# Shaping a helical minibinder against a flavodoxin-like domain

Target sequence: MRALILYSSTGKLDELVKGLESGLRSVGYDVQLMEAAAALSTPAVSAGRYDLICVGSPAEGLFGGSIAADVNAAIKHFSRLQGRPCAAFVKARLIGSSRSLRTLMEAMESQGAWVQDFAAVGTPADAYRLGRRLQSVQQL

Starting binder sequence: NELEKAMKIIKKKIKKLKEVKGDPKALSKLYKEAADLVIKHDSDEIHEVWAKFFKVYKKLSKPALAKEKEEKEEEEN

Predicted complex (target, then binder):
Amino acid sequence: MRALILYSSTGKLDELVKGLESGLRSVGYDVQLMEAAAALSTPAVSAGRYDLICVGSPAEGLFGGSIAADVNAAIKHFSRLQGRPCAAFVKARLIGSSRSLRTLMEAMESQGAWVQDFAAVGTPADAYRLGRRLQSVQQL
Amino acid sequence: NELEKAMKIIKKKIKKLKEVKGDPKALSKLYKEAADLVIKHDSDEIHEVWAKFFKVYKKLSKPALAKEKEEKEEEEN
Repeated sequence: MRALILYSSTGKLDELVKGLESGLRSVGYDVQLMEAAAALSTPAVSAGRYDLICVGSPAEGLFGGSIAADVNAAIKHFSRLQGRPCAAFVKARLIGSSRSLRTLMEAMESQGAWVQDFAAVGTPADAYRLGRRLQSVQQL
Repeated sequence: NELEKAMKIIKKKIKKLKEVKGDPKALSKLYKEAADLVIKHDSDEIHEVWAKFFKVYKKLSKPALAKEKEEKEEEEN
């Protein structure tokens, strides 16, 4: 099973992404990491080679409700997201994480993705638990 | 208790999914309502109920979306 973690190059997500990667590997995924900037710099990126795509953003906006522009653009840049199993995560903060998570899910859904799981994650341990839960995405 | 109430609502929405099968907009509305409850009450227990909801949602939504796509293509001719 092959998973991609696509995440904003902003918002200091690296430790959360490492936690998520560890959780995914623990349940049998081979994991590739891709920053949004790298995806945007690549002329042809396809979701078709992955069994799961996890997309991560910081929560942005004065009261939350926004996602990072780079990951929003990267979602639109990827081909073959339609029908693809996906998960959404945002870096938790005190105010607005839930609104930003919903915005991220909507952006993915607009491309036809199946957003099967989602979380606001505050620590690498939270991200690890999400990664382990994503084993069920490949089950009936 | 607010968590238990939310979980019961999601379980009821599973039944509602079956009542509106074949209607992608109604299915999508139920998905959004259930997801909002999961986001609001985030716990291991509610995610277990969500997994059951999503399984039914996906099973009903795949054929409904495929049929809608076929109908649009026929209208273009």

The target was a flavodoxin-like domain-containing protein from a Bacillota bacterium, possibly just one domain of it. The site centred on target residues Trp114 to Phe118, a loop running into a strand. It was flanked by a target helix bearing Ser98, Leu101, Arg102 and Glu109, and by target Arg133 and Leu140. The 77-residue binder met this surface with its second and third helices.

All structures were computed, and each mutation's effect was inferred from a prediction of the interface, not measured. Every round started from the best design so far, called the parent, and was compared with it.

## The central loop and strand

Round 1 combined Tyr31→Glu and Ala35→Gly in binder helix 2 with Phe54→His in helix 3, and scored far below the parent. Tyr31 had hydrogen-bonded to target Glu109 and the Val115 backbone, Ala35 had rested against target Phe118, and Phe54 had covered target Trp114, Val115 and Gln116. The variant could not be placed reliably, so the loss could not be traced to any one contact.

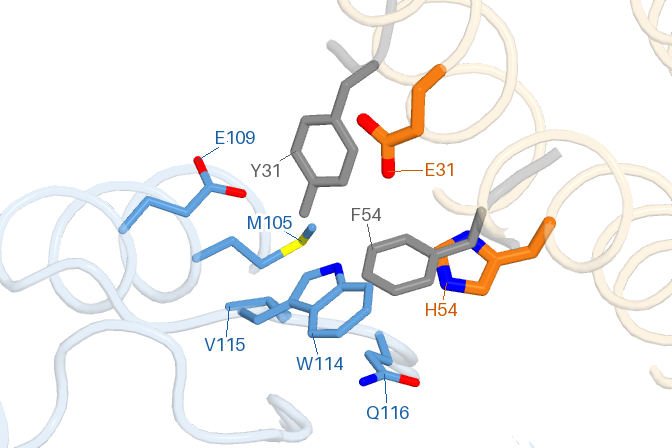
Phe54→His and Tyr31→Glu near target Glu109, Trp114 and Val115, with old side chains gray, new ones orange and target residues blue. These views use one predicted model apiece and draw its polar contacts as dashes; some don't hold up in repeat predictions, and the text doesn't count them.

In round 2, His47→Tyr in helix 3 lowered predicted affinity. Histidine had formed hydrogen bonds to target Asp117 and Arg133. Tyrosine still lay against that arginine but made neither bond, suggesting that the position of histidine's ring nitrogens mattered.

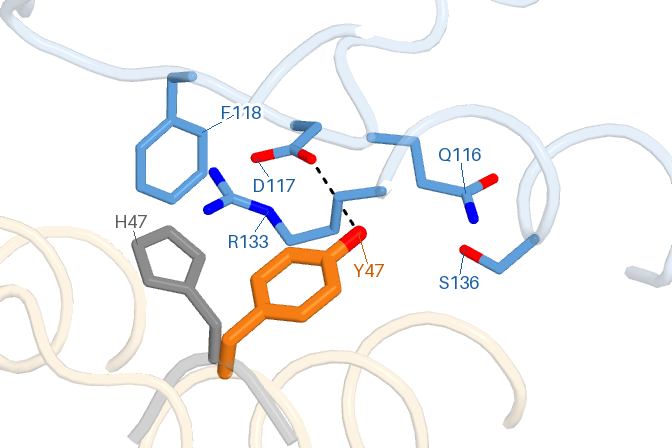
His47→Tyr beside target Asp117, Phe118 and Arg133.

Round 3 tested Phe54→Leu alone, and the variant was predicted to bind much more weakly. Leucine retained contact with target Gln116 but lost Trp114 and Val115, while binder Tyr31 and Ser61 also lost packing. Hydrophobicity was apparently insufficient here without the reach and flat face of an aromatic ring.

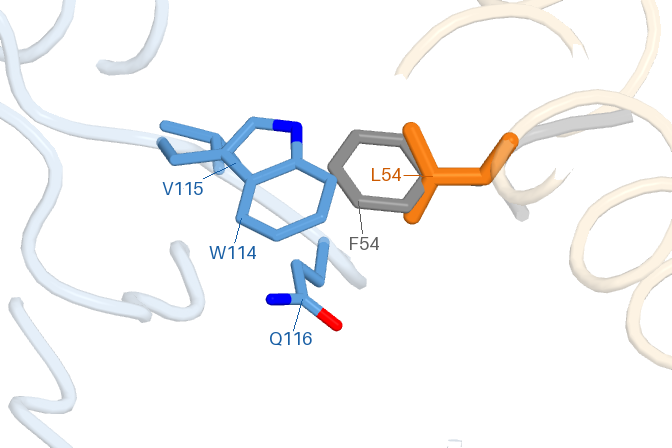
Phe54→Leu beside target Trp114, Val115 and Gln116.

Round 4 brought together Ile39→Val in helix 2 and Phe54→Val and Leu65→Met in helix 3. Predicted affinity was far lower. Val39 kept isoleucine's packing against target Ser98, Leu101 and Phe118, but Val54 only grazed the target loop, and Met65 lost the contact with target Trp114. Binder Tyr31 also lost its bond to the target backbone. The damage seemed to centre on the loop, although no mutation was isolated.

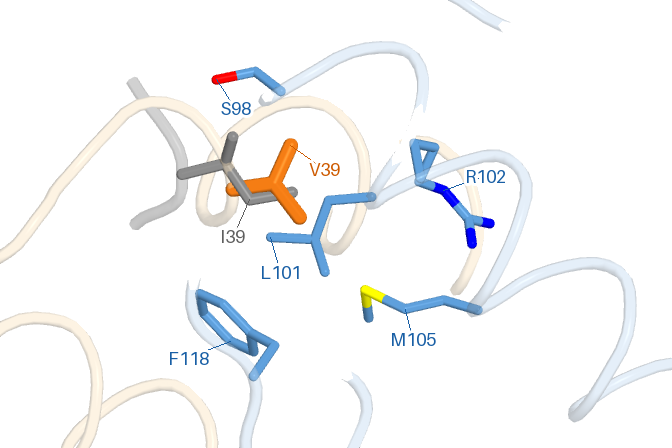
Ile39→Val among target Ser98, Leu101 and Phe118.

## The flanking arginines and Trp114

The round 5 variant, with Asp36→Asn in helix 2, His47→Phe and Leu65→Ile, was predicted to bind worse. Asp36's salt bridge to target Arg102 became a hydrogen bond from a neutral amide. Phe47 packed against target Phe118 and Arg133 without histidine's hydrogen bonds, while Ile65 stayed on target Trp114. The weakened polar interactions offered the likeliest explanation.

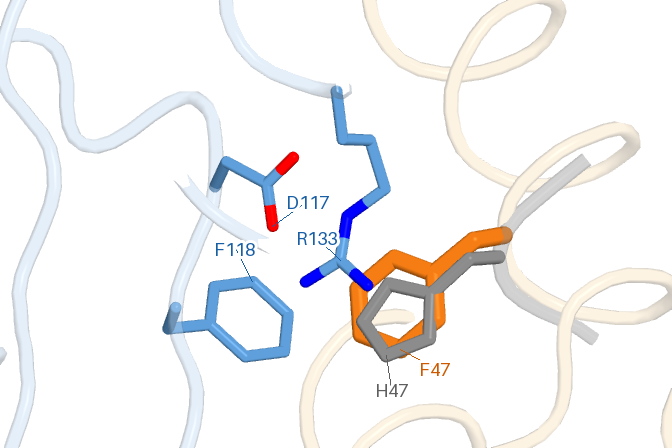
His47→Phe beside target Asp117, Phe118 and Arg133.

Asp36→His, Ser61→Gly and Leu65→Phe made up round 6, which scored below the parent. Again a hydrogen bond replaced the salt bridge to target Arg102. In helix 3, Gly61 hardly reached target Trp114, and Phe65 left that ring for target Glu109. Glycine's flexibility may also have made the helix less stable.

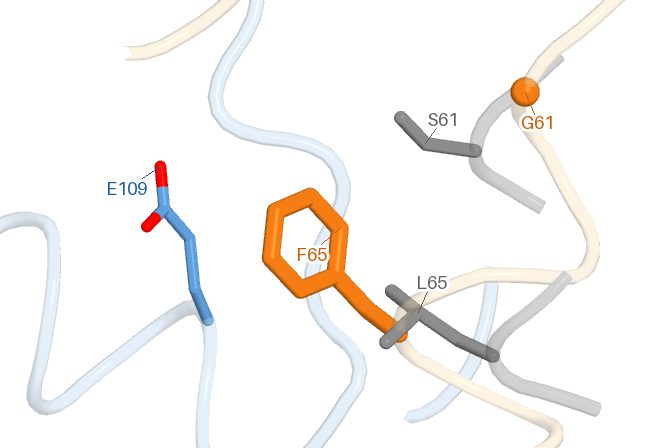
Leu65→Phe and Ser61→Gly with target Glu109, the old binder superimposed on the new pose.

## Packing from Trp114 to Phe118

Round 7 introduced Tyr31→Phe, Phe54→Ile and Lys55→Glu, and predicted affinity fell steeply. These mutations removed the hydrogen-bonding hydroxyl at binder position 31, took away the ring at 54, and reversed the charge of a helix 3 residue that had touched target Leu140. No trustworthy binding pose emerged to show which mattered most.

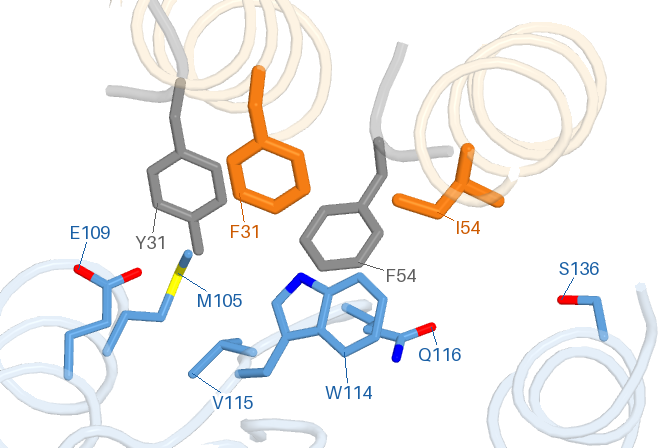
Tyr31→Phe and Phe54→Ile near target Glu109, Trp114, Val115 and Gln116.

With Ala35→Met, Trp50→Thr and Tyr57→Phe, the round 8 variant was predicted to bind far worse. In the parent's helix 3, Trp50 had packed against target Phe118 and hydrogen-bonded to the Gln116 backbone, while Tyr57 had leaned on target Trp114. Threonine was probably too small to replace the indole, but the variant's placement was uncertain and the other mutations may have contributed.

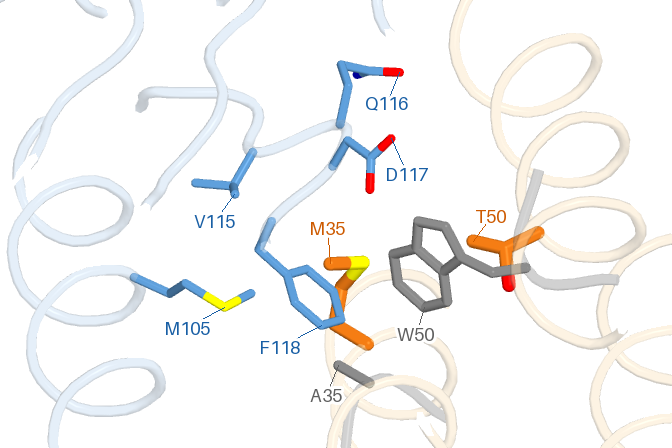
Ala35→Met and Trp50→Thr around target Met105, Gln116 and Phe118.

Round 9 joined Asp36→Asn, Val38→Ile and Leu65→Met, giving lower predicted affinity. Ile38 in helix 2 still met target Phe118, and Met65 still met target Trp114. The clearest loss was the salt bridge to target Arg102. Every replacement of binder Asp36 had now accompanied a decline, which suggested a role for its charge, though it was never mutated alone.

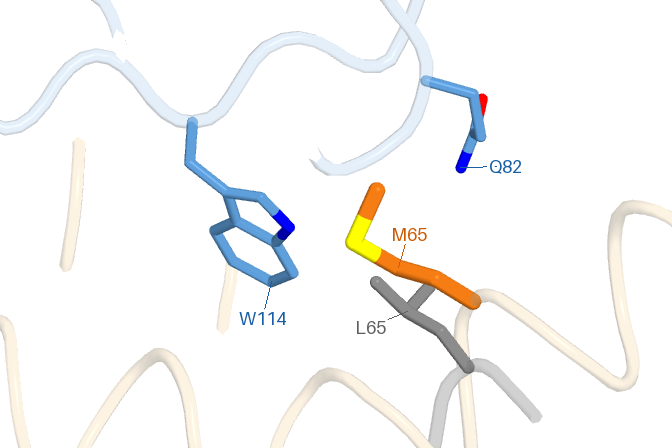
Leu65→Met near target Gln82 and Trp114.

Ala35→Pro, the sole mutation of round 10, scored below the parent. Proline kept alanine's contact with target Phe118 and reached Arg102 and Met105 as well, so lost contacts did not explain the result. Proline lacks the backbone amide hydrogen used in helical bonding and may have strained helix 2.

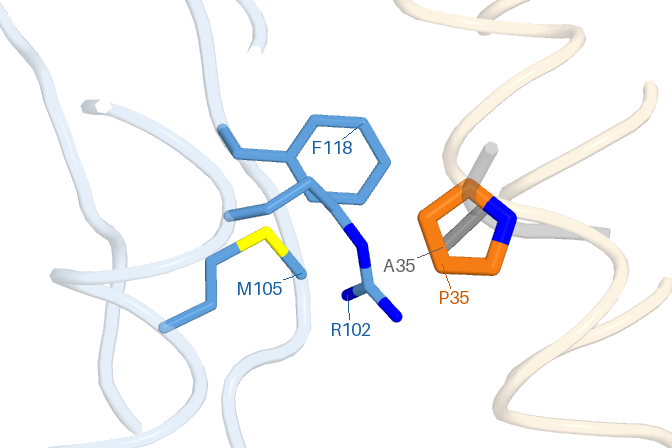
Ala35→Pro facing target Arg102, Met105 and Phe118.

## The target helix and the neighbouring loop

Round 11 applied Lys13→Leu, Ile39→Met and Ser61→Met to the starting design. The variant was predicted to bind more tightly and became the parent. Binder position 13, in helix 1, had no consistent target contact before or after. Met39 met target Ser98, Leu101 and Phe118, as isoleucine had, and Met61 took serine's place against target Trp114. Flexible methionines may have fitted these surfaces better, but the gain belonged to the mutations as a set.

Binder Tyr31 also gained contact with target Met105, and binder Lys58 with target Trp114. The latter had appeared in several poorer variants, so it was no sign of improvement by itself.

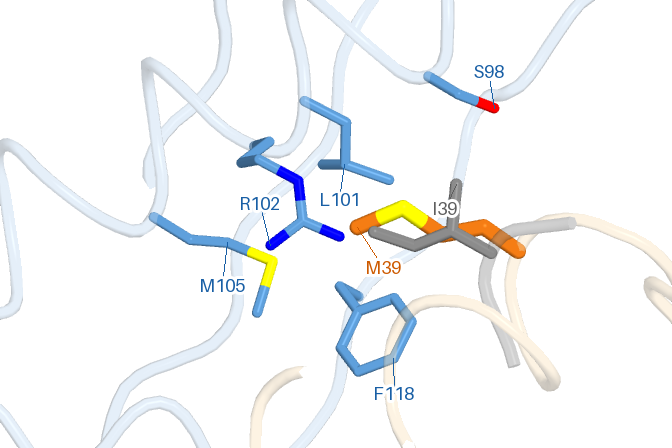
Ile39→Met among target Ser98, Leu101, Arg102 and Phe118.

In round 12, Asp42→Leu in a binder loop sharply reduced predicted affinity. Aspartate had only brushed target Ala120, and leucine made similarly marginal contacts there and with target Ser98 and Leu101. Binder Met39, however, lost its packing against those last two and shifted toward target Met105. The mutation may have acted indirectly, by disturbing the loop and the nearby methionine.

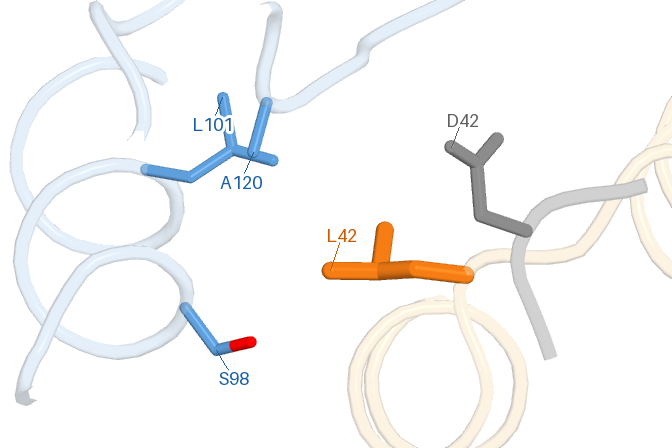
Asp42→Leu near target Ser98, Leu101 and Ala120.

Round 13 tried Phe54→Val by itself, and the design was predicted to bind more weakly. In this parent the ring had touched target Trp114, Val115, Gln116 and Leu140, of which valine reached only Gln116. Binder Tyr31 again lost its bond to the target backbone. New salt bridges from binder Asp44 to target Arg129 and Arg133 evidently did not compensate.

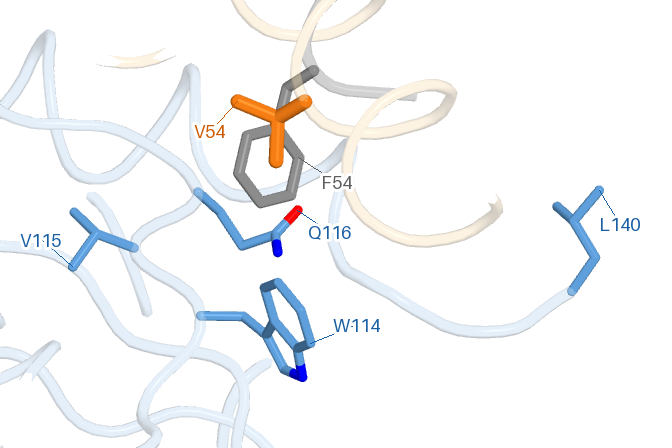
Phe54→Val beside target Trp114, Val115, Gln116 and Leu140.

Tyr31→Arg, in round 14, scored above the parent and was carried forward. Tyrosine had packed against target Met105 and Glu109 and hydrogen-bonded to Glu109 and the Val115 backbone. Arginine exchanged all of this for a salt bridge to that glutamate, and binder Lys55 lost contact with target Leu140. A complementary charge appeared to be worth more here than a broader set of neutral contacts.

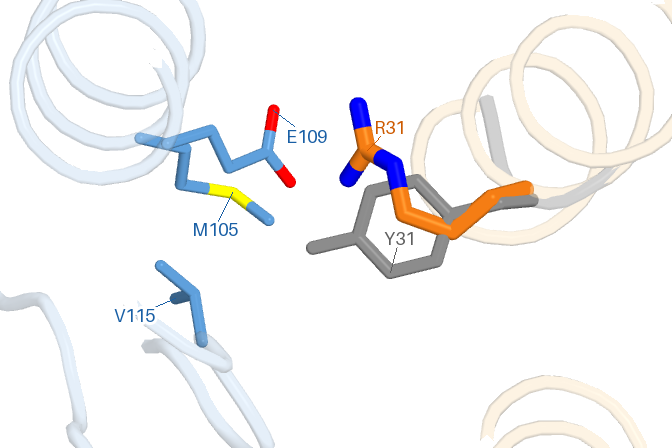
Tyr31→Arg near target Met105, Glu109 and Val115.

Round 15 combined Glu19→Lys, Asp42→Pro and Phe54→Tyr. Predicted affinity was higher, and all three passed into the new parent. Neither Lys19 in helix 1 nor Pro42 in the loop held a steady target contact. Tyr54 preserved the ring's packing across the target loop and added a hydrogen bond to the Val115 backbone, which binder position 31 no longer engaged. Binder His47 gained packing against target Phe118, and binder Lys55 regained target Leu140. The new hydroxyl was a plausible contributor, though proline might also have stiffened the binder loop.

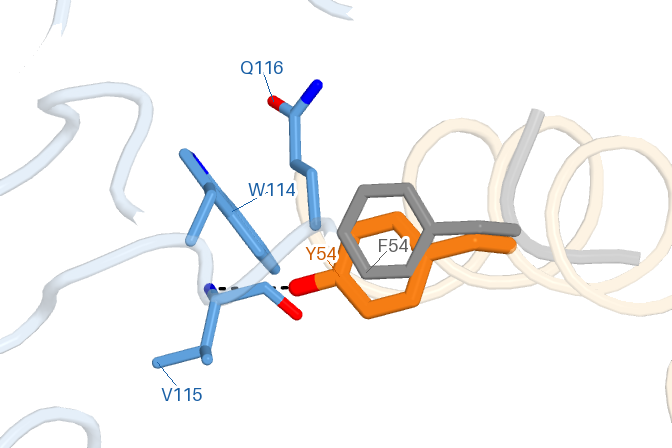
Phe54→Tyr beside target Trp114, Val115 and Gln116.

## Across the helix, strand and loop

In round 16, Lys19→Glu, Met39→Ile and Tyr54→Phe restored three starting residues, and the variant was predicted to bind worse. Phe54 lacked the bond to the target Val115 backbone, and Ile39 lacked the contact that methionine by then made with target Arg102. Binder Lys40 also came close to that arginine, a potentially repulsive pairing. Since Pro42 remained, at least one of the reverted positions appeared to matter.

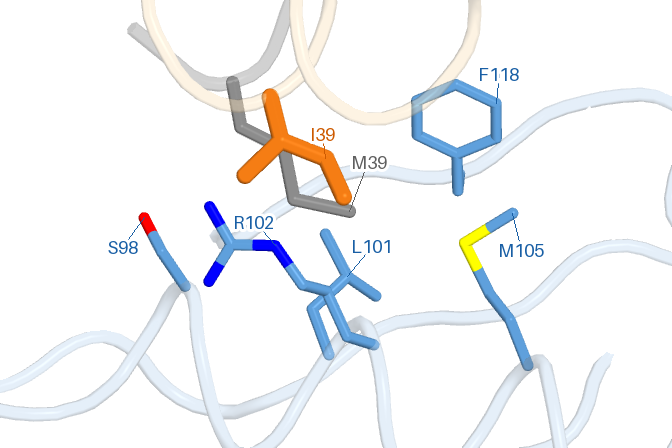
Met39→Ile among target Ser98, Leu101, Arg102 and Phe118.

Ala35→His, His47→Ser and Tyr57→Ser put round 17 far below the parent. A bulky ring replaced the alanine facing target Phe118. Short serines replaced both the histidine bonded to target Asp117 and Arg133 and the tyrosine lying on target Trp114. Crowding in one place and gaps in others were plausible, but the modelled arrangement was too uncertain to confirm either.

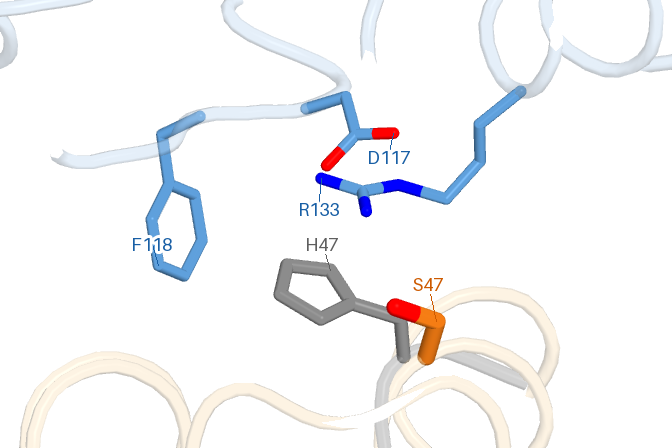
His47→Ser near target Asp117, Phe118 and Arg133, with the variant superimposed on the parent's pose.

Round 18 made the single mutation Tyr54→Glu, and predicted affinity was much lower. Glutamate hydrogen-bonded to target Trp114 but gave up tyrosine's packing across the loop and its bond to target Val115. Binder Arg31 picked up a bond to that valine's backbone without rescuing the design. As with leucine and valine, the missing aromatic surface was the likely cause, perhaps compounded by the cost of partly burying a charge.

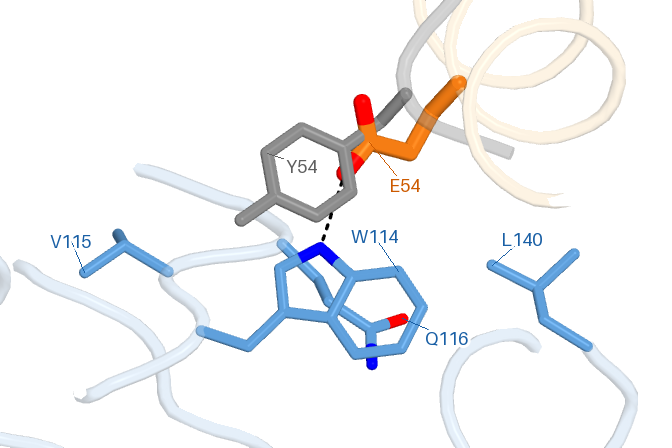
Tyr54→Glu beside target Trp114, Val115, Gln116 and Leu140.

## The whole interface

The best design came from round 15 and was predicted to bind far more tightly than the start, with a confidently modelled interface. It carried Lys13→Leu, Glu19→Lys, Tyr31→Arg, Ile39→Met, Asp42→Pro, Phe54→Tyr and Ser61→Met.

Final binder sequence: NELEKAMKIIKKLIKKLKKVKGDPKALSKLRKEAADLVMKHPSDEIHEVWAKFYKVYKKLMKPALAKEKEEKEEEEN

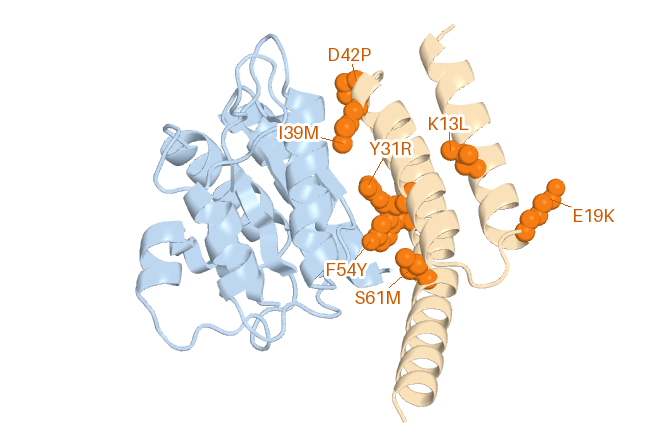
The final complex, with the target pale blue, the binder pale orange and side chains that differ from the start as orange spheres.

The predictions favored an aromatic ring at binder position 54, lying across target Trp114, Val115 and Gln116, with tyrosine adding a backbone hydrogen bond. In the best design, binder Tyr57, Lys58, Met61 and Lys62 also gathered around target Trp114. Target Phe118 was enclosed by the binder's small Ala35 and hydrophobic Val38, Met39 and Trp50, although most of these were tested only in combinations.

Around this packing, the predictions favored matched polar partners: binder Arg31 for target Glu109, binder His47 for target Asp117 and Arg133, and, less certainly, binder Asp36 for target Arg102. Salt bridges from binder Lys32 and Asp44 to target Glu106 and Arg129, respectively, completed the modelled rim but were not tested by mutation.

The clearest choices to avoid in the binder, by these predictions, were aliphatic or acidic residues at 54, tyrosine at 47, proline within the helix at 35, and leucine at loop position 42, where proline was accommodated.